Side-chain edits to a nanobody against a putative Flavobacteriaceae endonuclease

The starting design was a nanobody (VHH) modelled with its CDR1 and CDR3 loops against a strand of its target, a putative endonuclease from Flavobacteriaceae.

Target sequence: MHFLYIIYSAKADKYYTGESNDVPARIKLHNSHRFLKAFTKAASDWKIKLIFKCENKTDAVFLERYIKRMKSRKFIQKIIERPDILEEILSTR

Starting nanobody: QLQLVESGGGLVQAGGSMRLSCAASRNYIPEENGWHRQAPGKQRELVAKIDLDKAEYADSVKGRFTISRDNTKNTVYLQMNSLKVEDTAVYYCAARGFAKPGYYWGQGTQVTVSS

Predicted structure:
């Protein structure tokens, strides 16, 4: 069981996309800066905007890479507003 | 759109038990799930809610009802024990997303507790 997640920091005004089998634990790690080289260590106020269940890690990694390649704040906001986009992306892979 | 479908309602004798299920139609995990109920002539009231961290209960059901969530099945449950006639109501499953205000609601399932 694997999840795609999107988090947002108001302090940094930035979104971050990741994948995990335990999203609450992963967000605590981001906020405590346990990932020394992570993009997210620039802030400590990361909040969940979306958690999406994937059948397996391969699908979660695919979505993460898809979203990161788009490099689009508008696209991330659109996904948060209409998460069905993620199911559509997977179905047309 | 998130769609919620309740099941498990019906007729039960006072003192009995019943489990309600709420299946979500989509794979995204809501911030909060809840069960509400509406008895005839009364307003809809919260029964139980659960988020990523903890569950909370109405005083009238504490110790008798348990809410749980199975994210692998996208399903929320309400286990109802020691049922009383005053628990008779239509029970609605509810969910709230992280980004959008307001609740998504199921169609409701009737629970009738007979004496």
């Amino acid at each position: 069981m694997h999840f795609l997640y999107i988090i947002y920091s108001a302090k940094a005004d930035k979104y971050y996309t990741g994948e995990s089998n335990d999203v609450p634990a992963r967000i605590k790690l981001h906020n405590s800066h346990r990932f020394l080289k992570a993009f997210t260590k620039a802030a400590s106020d990361w909040k969940i905007k979306l958690i999406f269940k994937c059948e397996n890690k391969t699908d979660a990694v695919f979505l993460e890479r898809y979203i990161k390649r788009m490099k689009s704040r508008k696209f991330i906001q659109k996904i948060i507003e209409r998460p069905d986009i993620l199911e559509e992306i997977l179905s047309t892979r | 759109q998130l769609q919620l479908v309740e099941s498990g309602g019906g007729l039960v004798q006072a003192g009995g038990s019943m489990r309600l299920s709420c299946a979500a139609s989509r794979n995204y995990i809501p911030e909060e799930n809840g069960w509400h109920r509406q008895a005839p002539g009364k307003q809809r009231e919260l029964v139980a809610k659960i988020d990523l961290d903890k569950a909370e209960y109405a005083d009238s059901v504490k110790g008798r009802f348990t809410i749980s969530r199975d994210n692998t099945k996208n399903t929320v449950y309400l286990q109802m024990n020691s049922l009383k006639v005053e628990d008779t109501a239509v029970y609605y499953c509810a969910a709230r997303g992280f980004a959008k205000p307001g609740y998504y609601w199921g169609q409701g399932t009737q629970v009738t507790v007979s004496s």

All structures and binding outcomes here were computed, and none was measured experimentally. Residues are numbered sequentially along each chain, without an antibody numbering scheme.

In CDR1, Asn27 and Ile29 formed backbone-to-backbone hydrogen bonds with target Lys53 and Ile51, respectively. Asn27 also lay against target Phe52 and Lys53, and Ile29 against target Phe3 and Ile51. Binder Arg26 made a salt bridge with target Asp84, while binder Tyr28 rested on target Pro83. Phe98 of CDR3 covered target Ile48, Lys49 and Ile51, and framework Thr72 met target Met1 and Lys53. This design served as the first lead.

Round 1. With leucine in place of Phe98, predicted binding was greatly reduced. The ring had covered a largely nonpolar stretch of the target strand, and without it the nanobody could not be placed reliably. Leucine is also hydrophobic, so the patch probably needed a broader side chain.

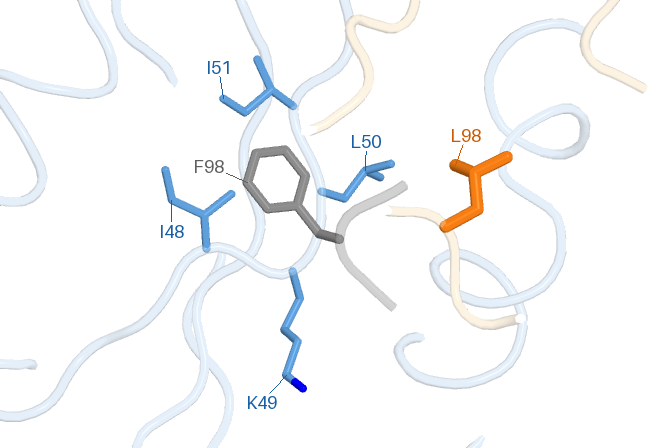
Leucine in place of Phe98, overlaid on the earlier pose, with the old side chain gray, the new one orange and target Ile48 to Ile51 blue. In every panel, a dashed line is a polar contact in that particular model; the text counts only contacts that most of the models share.

Round 2. Tryptophan in place of Asp53 improved predicted binding. The CDR2 aspartate had made no stable contact, whereas the indole lay against Pro24 and Lys28 of a target helix, plausibly burying their nonpolar carbons. This variant became the current lead.

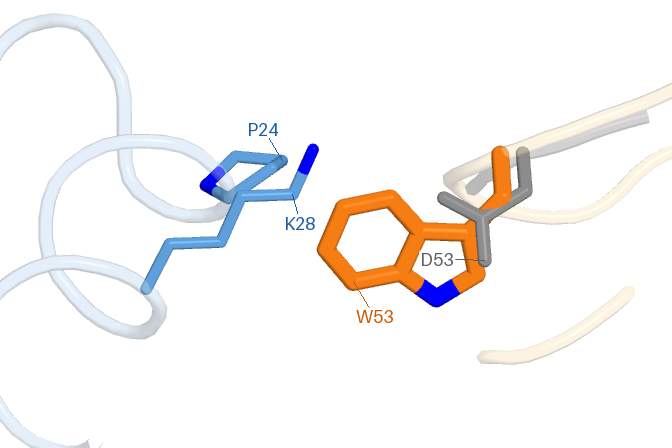
Tryptophan in place of Asp53, with target Pro24 and Lys28.

Round 3. Lysine in place of Leu52 reduced predicted binding sharply. In the current lead, this CDR2 leucine touched target Pro24 and Ile51; the variant had no dependable pose. Burying a charge between those nonpolar residues was probably costly.

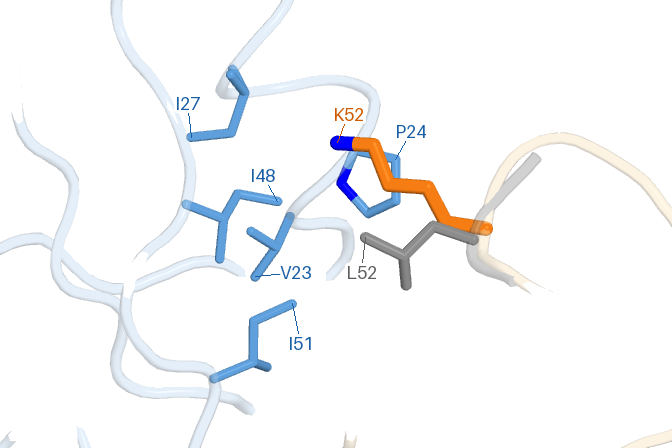
Lysine in place of Leu52, overlaid on the earlier pose, with target Pro24, Ile27, Ile48 and Ile51.

Round 4. Tyrosine in place of Trp53 left predicted binding essentially unchanged. The smaller ring only grazed target Pro24 and Ile48, so close packing on target Lys28 was apparently dispensable. Either aromatic residue served, and the current lead kept tryptophan.

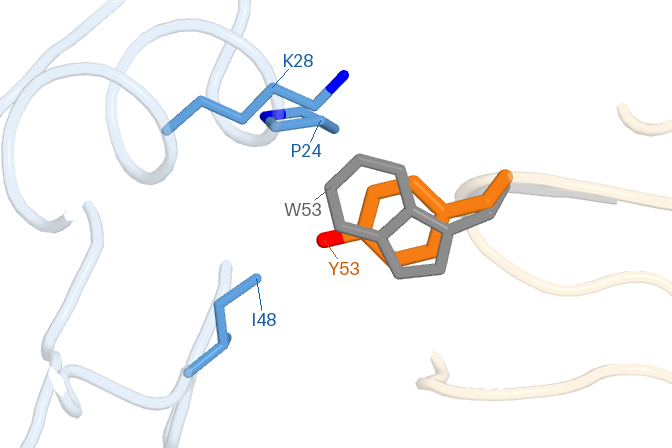
Tyrosine in place of Trp53, with target Pro24, Lys28 and Ile48.

Round 5. Glutamine in place of Ala99, together with methionine in place of Lys100, reduced predicted binding. Glutamine settled against target Ile80, which alanine had only brushed, but methionine lost the lysine's packing and hydrogen bond to the backbone of target Glu81. That loss may have outweighed the gain, though neither CDR3 edit was tested alone.

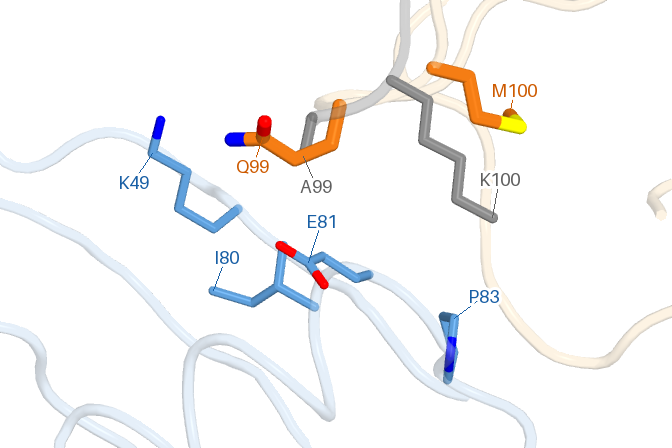
Glutamine in place of Ala99 and methionine in place of Lys100, with target Lys49, Ile80 and Glu81.

Round 6. With valine in place of Phe98 and aspartate in place of Ala99, predicted binding was greatly reduced. No reliable pose emerged. The pair removed the ring from the target strand and put a charge where alanine had skimmed target Lys49 and Ile80; either could have contributed.

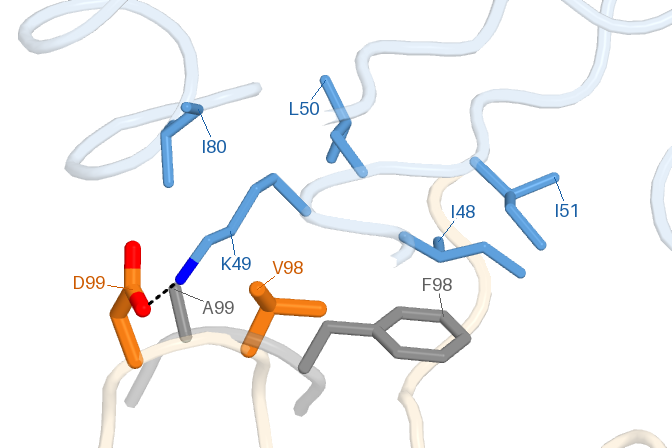
Valine in place of Phe98 and aspartate in place of Ala99, with target Ile48 to Ile51 and Ile80.

Round 7. Glycine in place of Arg26 and tryptophan in place of Phe98 left predicted binding about unchanged. The salt bridge to target Asp84 disappeared, while tryptophan kept the ring's contacts and, like binder Tyr28, reached target Leu50. Binder Leu52 left target Ile51, and binder Lys100 lost its hydrogen bond. Gains and losses may have cancelled, and neither edit was kept.

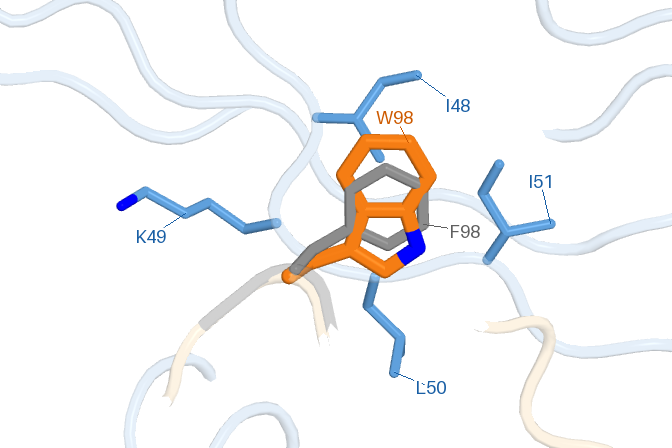
Tryptophan in place of Phe98, with target Ile48 to Ile51.

Round 8. Lysine in place of Asn27 strongly reduced predicted binding. It preserved the backbone bond to target Lys53 and the contact with target Phe52, and added a salt bridge to target Glu87. Packing on Lys53 was lost, as was the hydrogen bond from binder Lys100, but these changes hardly explained so large a drop.

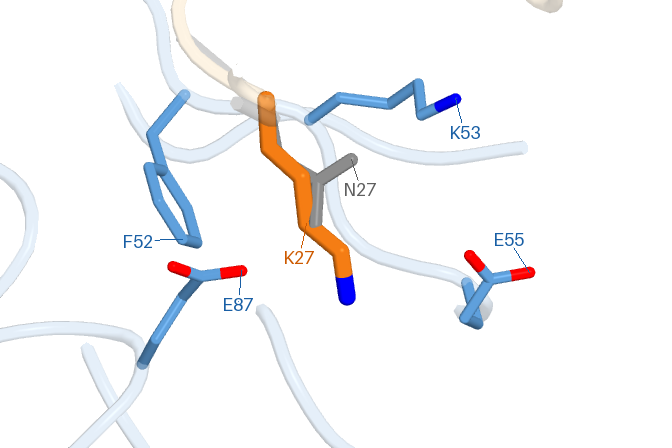
Lysine in place of Asn27, with target Phe52, Lys53 and Glu87.

Round 9. With arginine in place of Gly97, predicted binding was improved. Glycine had made no lasting contact; arginine hydrogen-bonded to the backbone of target Ile80 and Glu81 and lay on target Pro83. Binder Ala99 now met target Lys49, and binder Lys100 traded its hydrogen bond for a salt bridge with Glu81. Replacing a flexible glycine may also have steadied CDR3. The edit joined Trp53 in the current lead.

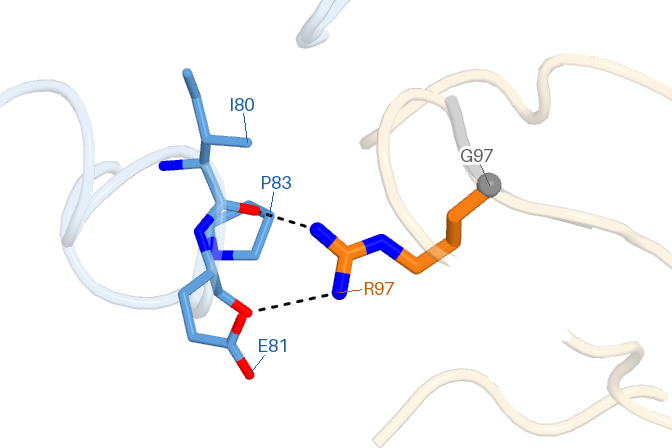
Arginine in place of Gly97, with target Ile80, Glu81 and Pro83.

Round 10. Tyrosine in place of Ile29 reduced predicted binding severely. Isoleucine had fitted against target Phe3 and Ile51, whereas the variant had no convincing placement. The bulky ring may have crowded this site and disrupted the backbone pairing.

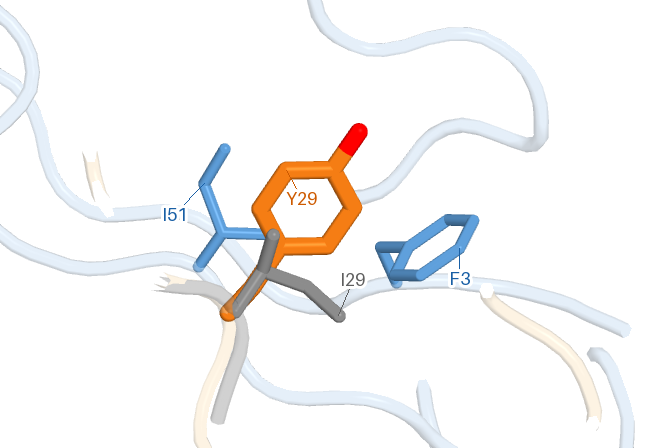
Tyrosine in place of Ile29, with target Phe3 and Ile51.

Round 11. Valine in place of Phe98, this time alone, reduced predicted binding. Valine reached target Lys49 but neither Ile48 nor Ile51, again suggesting a need for a broad ring. Other contacts shifted: CDR2 gained packing, but binder Ile29 left target Phe3 and binder Arg97 lost its bond to target Glu81.

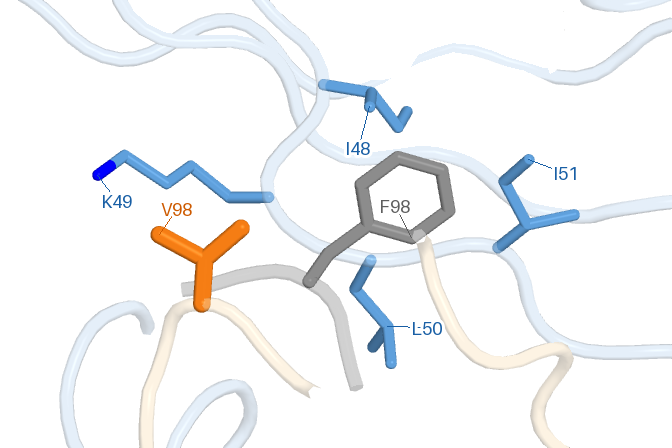
Valine in place of Phe98, with target Ile48 to Ile51.

Round 12. For leucine in place of Trp53 combined with glycine in place of Ala99, predicted binding was reduced. Leucine gave up the contacts with target Pro24 and Lys28, and glycine the contact with target Lys49. Either loss could have mattered, and new packing of binder Arg26 on target Asp84 evidently did not compensate.

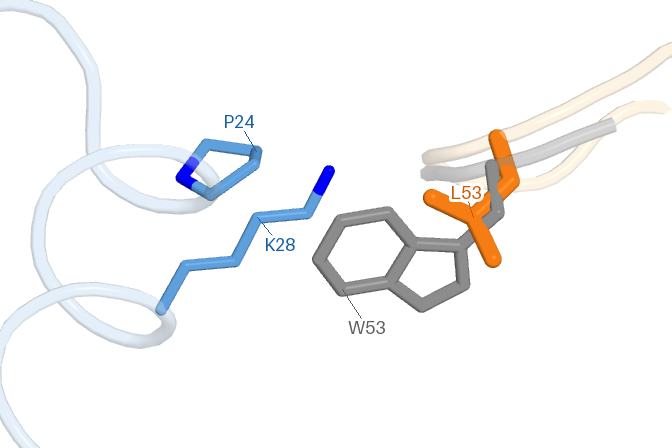
Leucine in place of Trp53, with target Pro24 and Lys28.

Round 13. Tryptophan in place of Asn27 and leucine in place of Tyr28 together reduced predicted binding. Tryptophan kept the hydrogen bonds that asparagine by then made with target Lys53 and Glu87, and spread onto target Pro83 and Asp84. Leucine retained the tyrosine's partners, target Leu50 and Pro83. However, binder Arg26 lost its salt bridge and binder Leu52 left target Ile51, so the pair may have displaced other side chains.

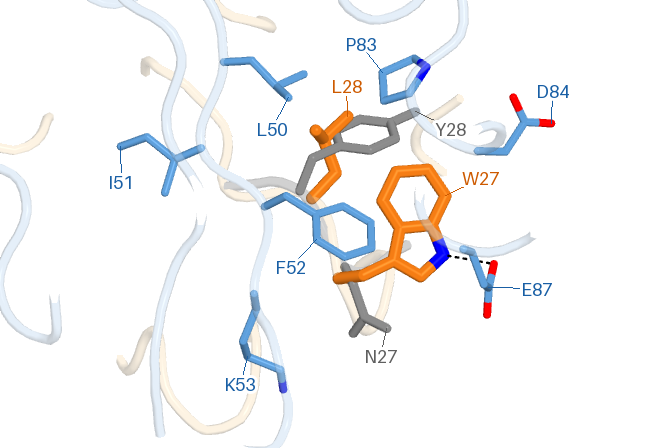
Tryptophan in place of Asn27 and leucine in place of Tyr28, with target Leu50 to Lys53, Pro83, Asp84 and Glu87.

Round 14. With tyrosine in place of Arg97, predicted binding was about unchanged. Tyrosine held none of the arginine's contacts, binder Ala99 left target Lys49, and binder Lys100 returned from its salt bridge to the backbone of target Glu81. The gain in round 9 may therefore have owed more to replacing glycine than to particular bonds. Arginine stayed.

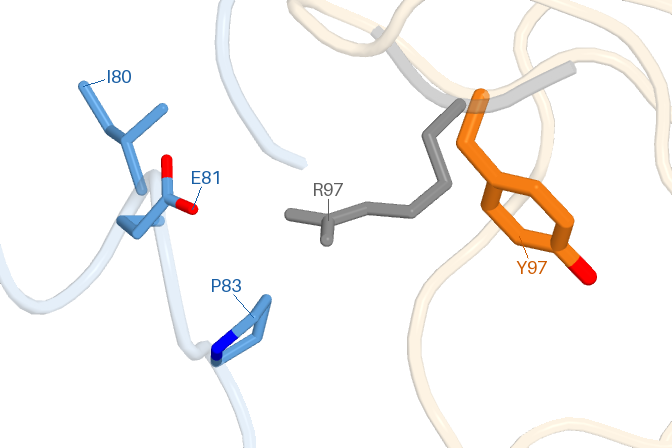
Tyrosine in place of Arg97, with target Ile80, Glu81 and Pro83.

Round 15. Leucine in place of Ile29, with methionine in place of Asn33, improved predicted binding. Leucine kept the backbone bond and the packing on target Phe3 and Ile51, neither residue at position 33 held a target contact, and binder Leu52 lost touch with Ile51. The contacts did not explain the gain. Both CDR1 edits entered the current lead.

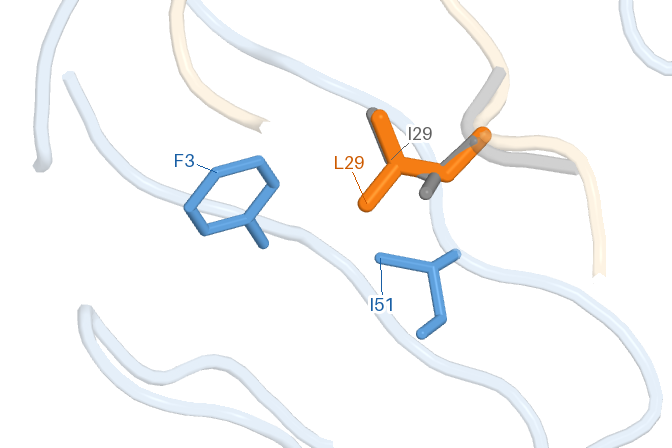
Leucine in place of Ile29, with target Phe3 and Ile51.

Round 16. Arginine in place of Lys100 left predicted binding effectively unchanged. It kept the salt bridge with target Glu81 and added a hydrogen bond to that residue's backbone. Either positive side chain seemed sufficient, and lysine was retained.

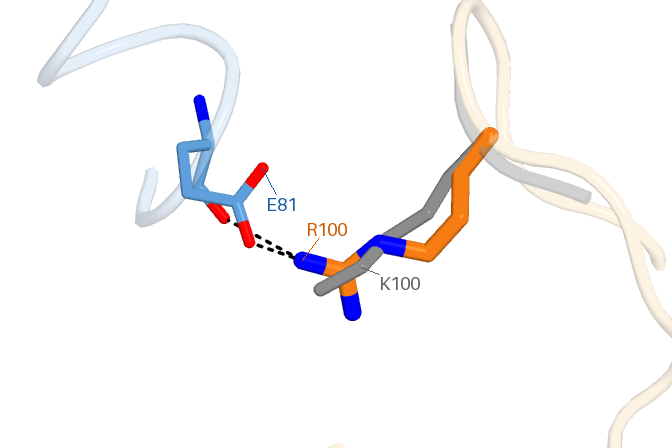
Arginine in place of Lys100, with target Glu81.

Round 17. With lysine in place of Leu52 and glycine in place of Arg97, predicted binding was greatly reduced. Leucine had rested on target Pro24, and arginine had engaged target Ile80, Glu81 and Pro83. The variant could not be positioned with confidence, and rounds 3 and 9 suggested that both edits contributed.

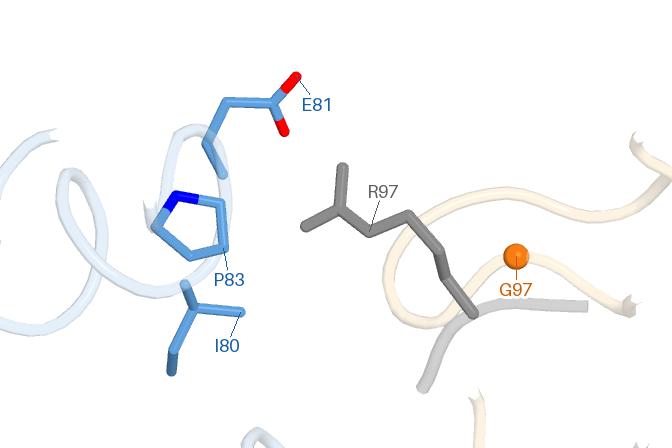
Glycine in place of Arg97, overlaid on the earlier pose, with target Ile80, Glu81 and Pro83.

The best design overall came from round 15. It carried Leu29, Met33, Trp53 and Arg97, and its predicted binding was greatly improved over the start.

Final nanobody: QLQLVESGGGLVQAGGSMRLSCAASRNYLPEEMGWHRQAPGKQRELVAKIDLWKAEYADSVKGRFTISRDNTKNTVYLQMNSLKVEDTAVYYCAARRFAKPGYYWGQGTQVTVSS

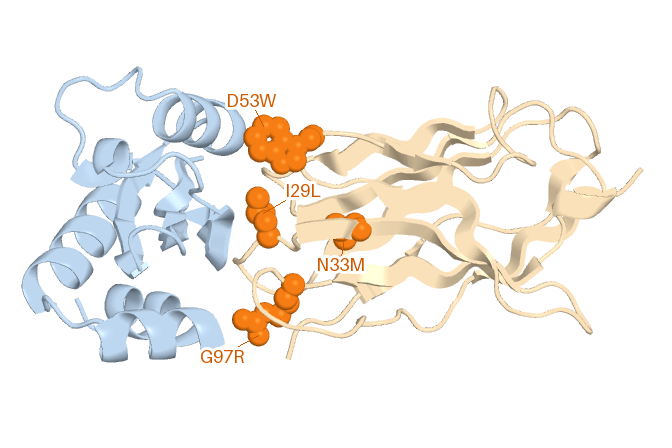
The final complex, with the target pale blue, the binder pale orange and side chains that differ from the start as orange spheres.

Against this target, the predictions favored a binder whose CDR1 backbone paired with the strand at target Ile51 and Lys53. Asparagine suited binder position 27, and a branched aliphatic residue suited position 29, with leucine doing best when accompanied by Met33. Around this pairing, they favored an aromatic ring at binder position 98 over target Ile48, Lys49 and Ile51, with leucine at 52 and tryptophan or tyrosine at 53 near target Pro24. Toward target Glu81, they favored arginine or tyrosine over glycine at binder position 97, and alanine at 99 followed by a positive side chain at 100.

The edits to avoid, on these predictions, were lysine at binder position 27 or 52, tyrosine at 29 and smaller aliphatic residues at 98. An added salt bridge or a wider contact surface did not by itself ensure improved predicted binding.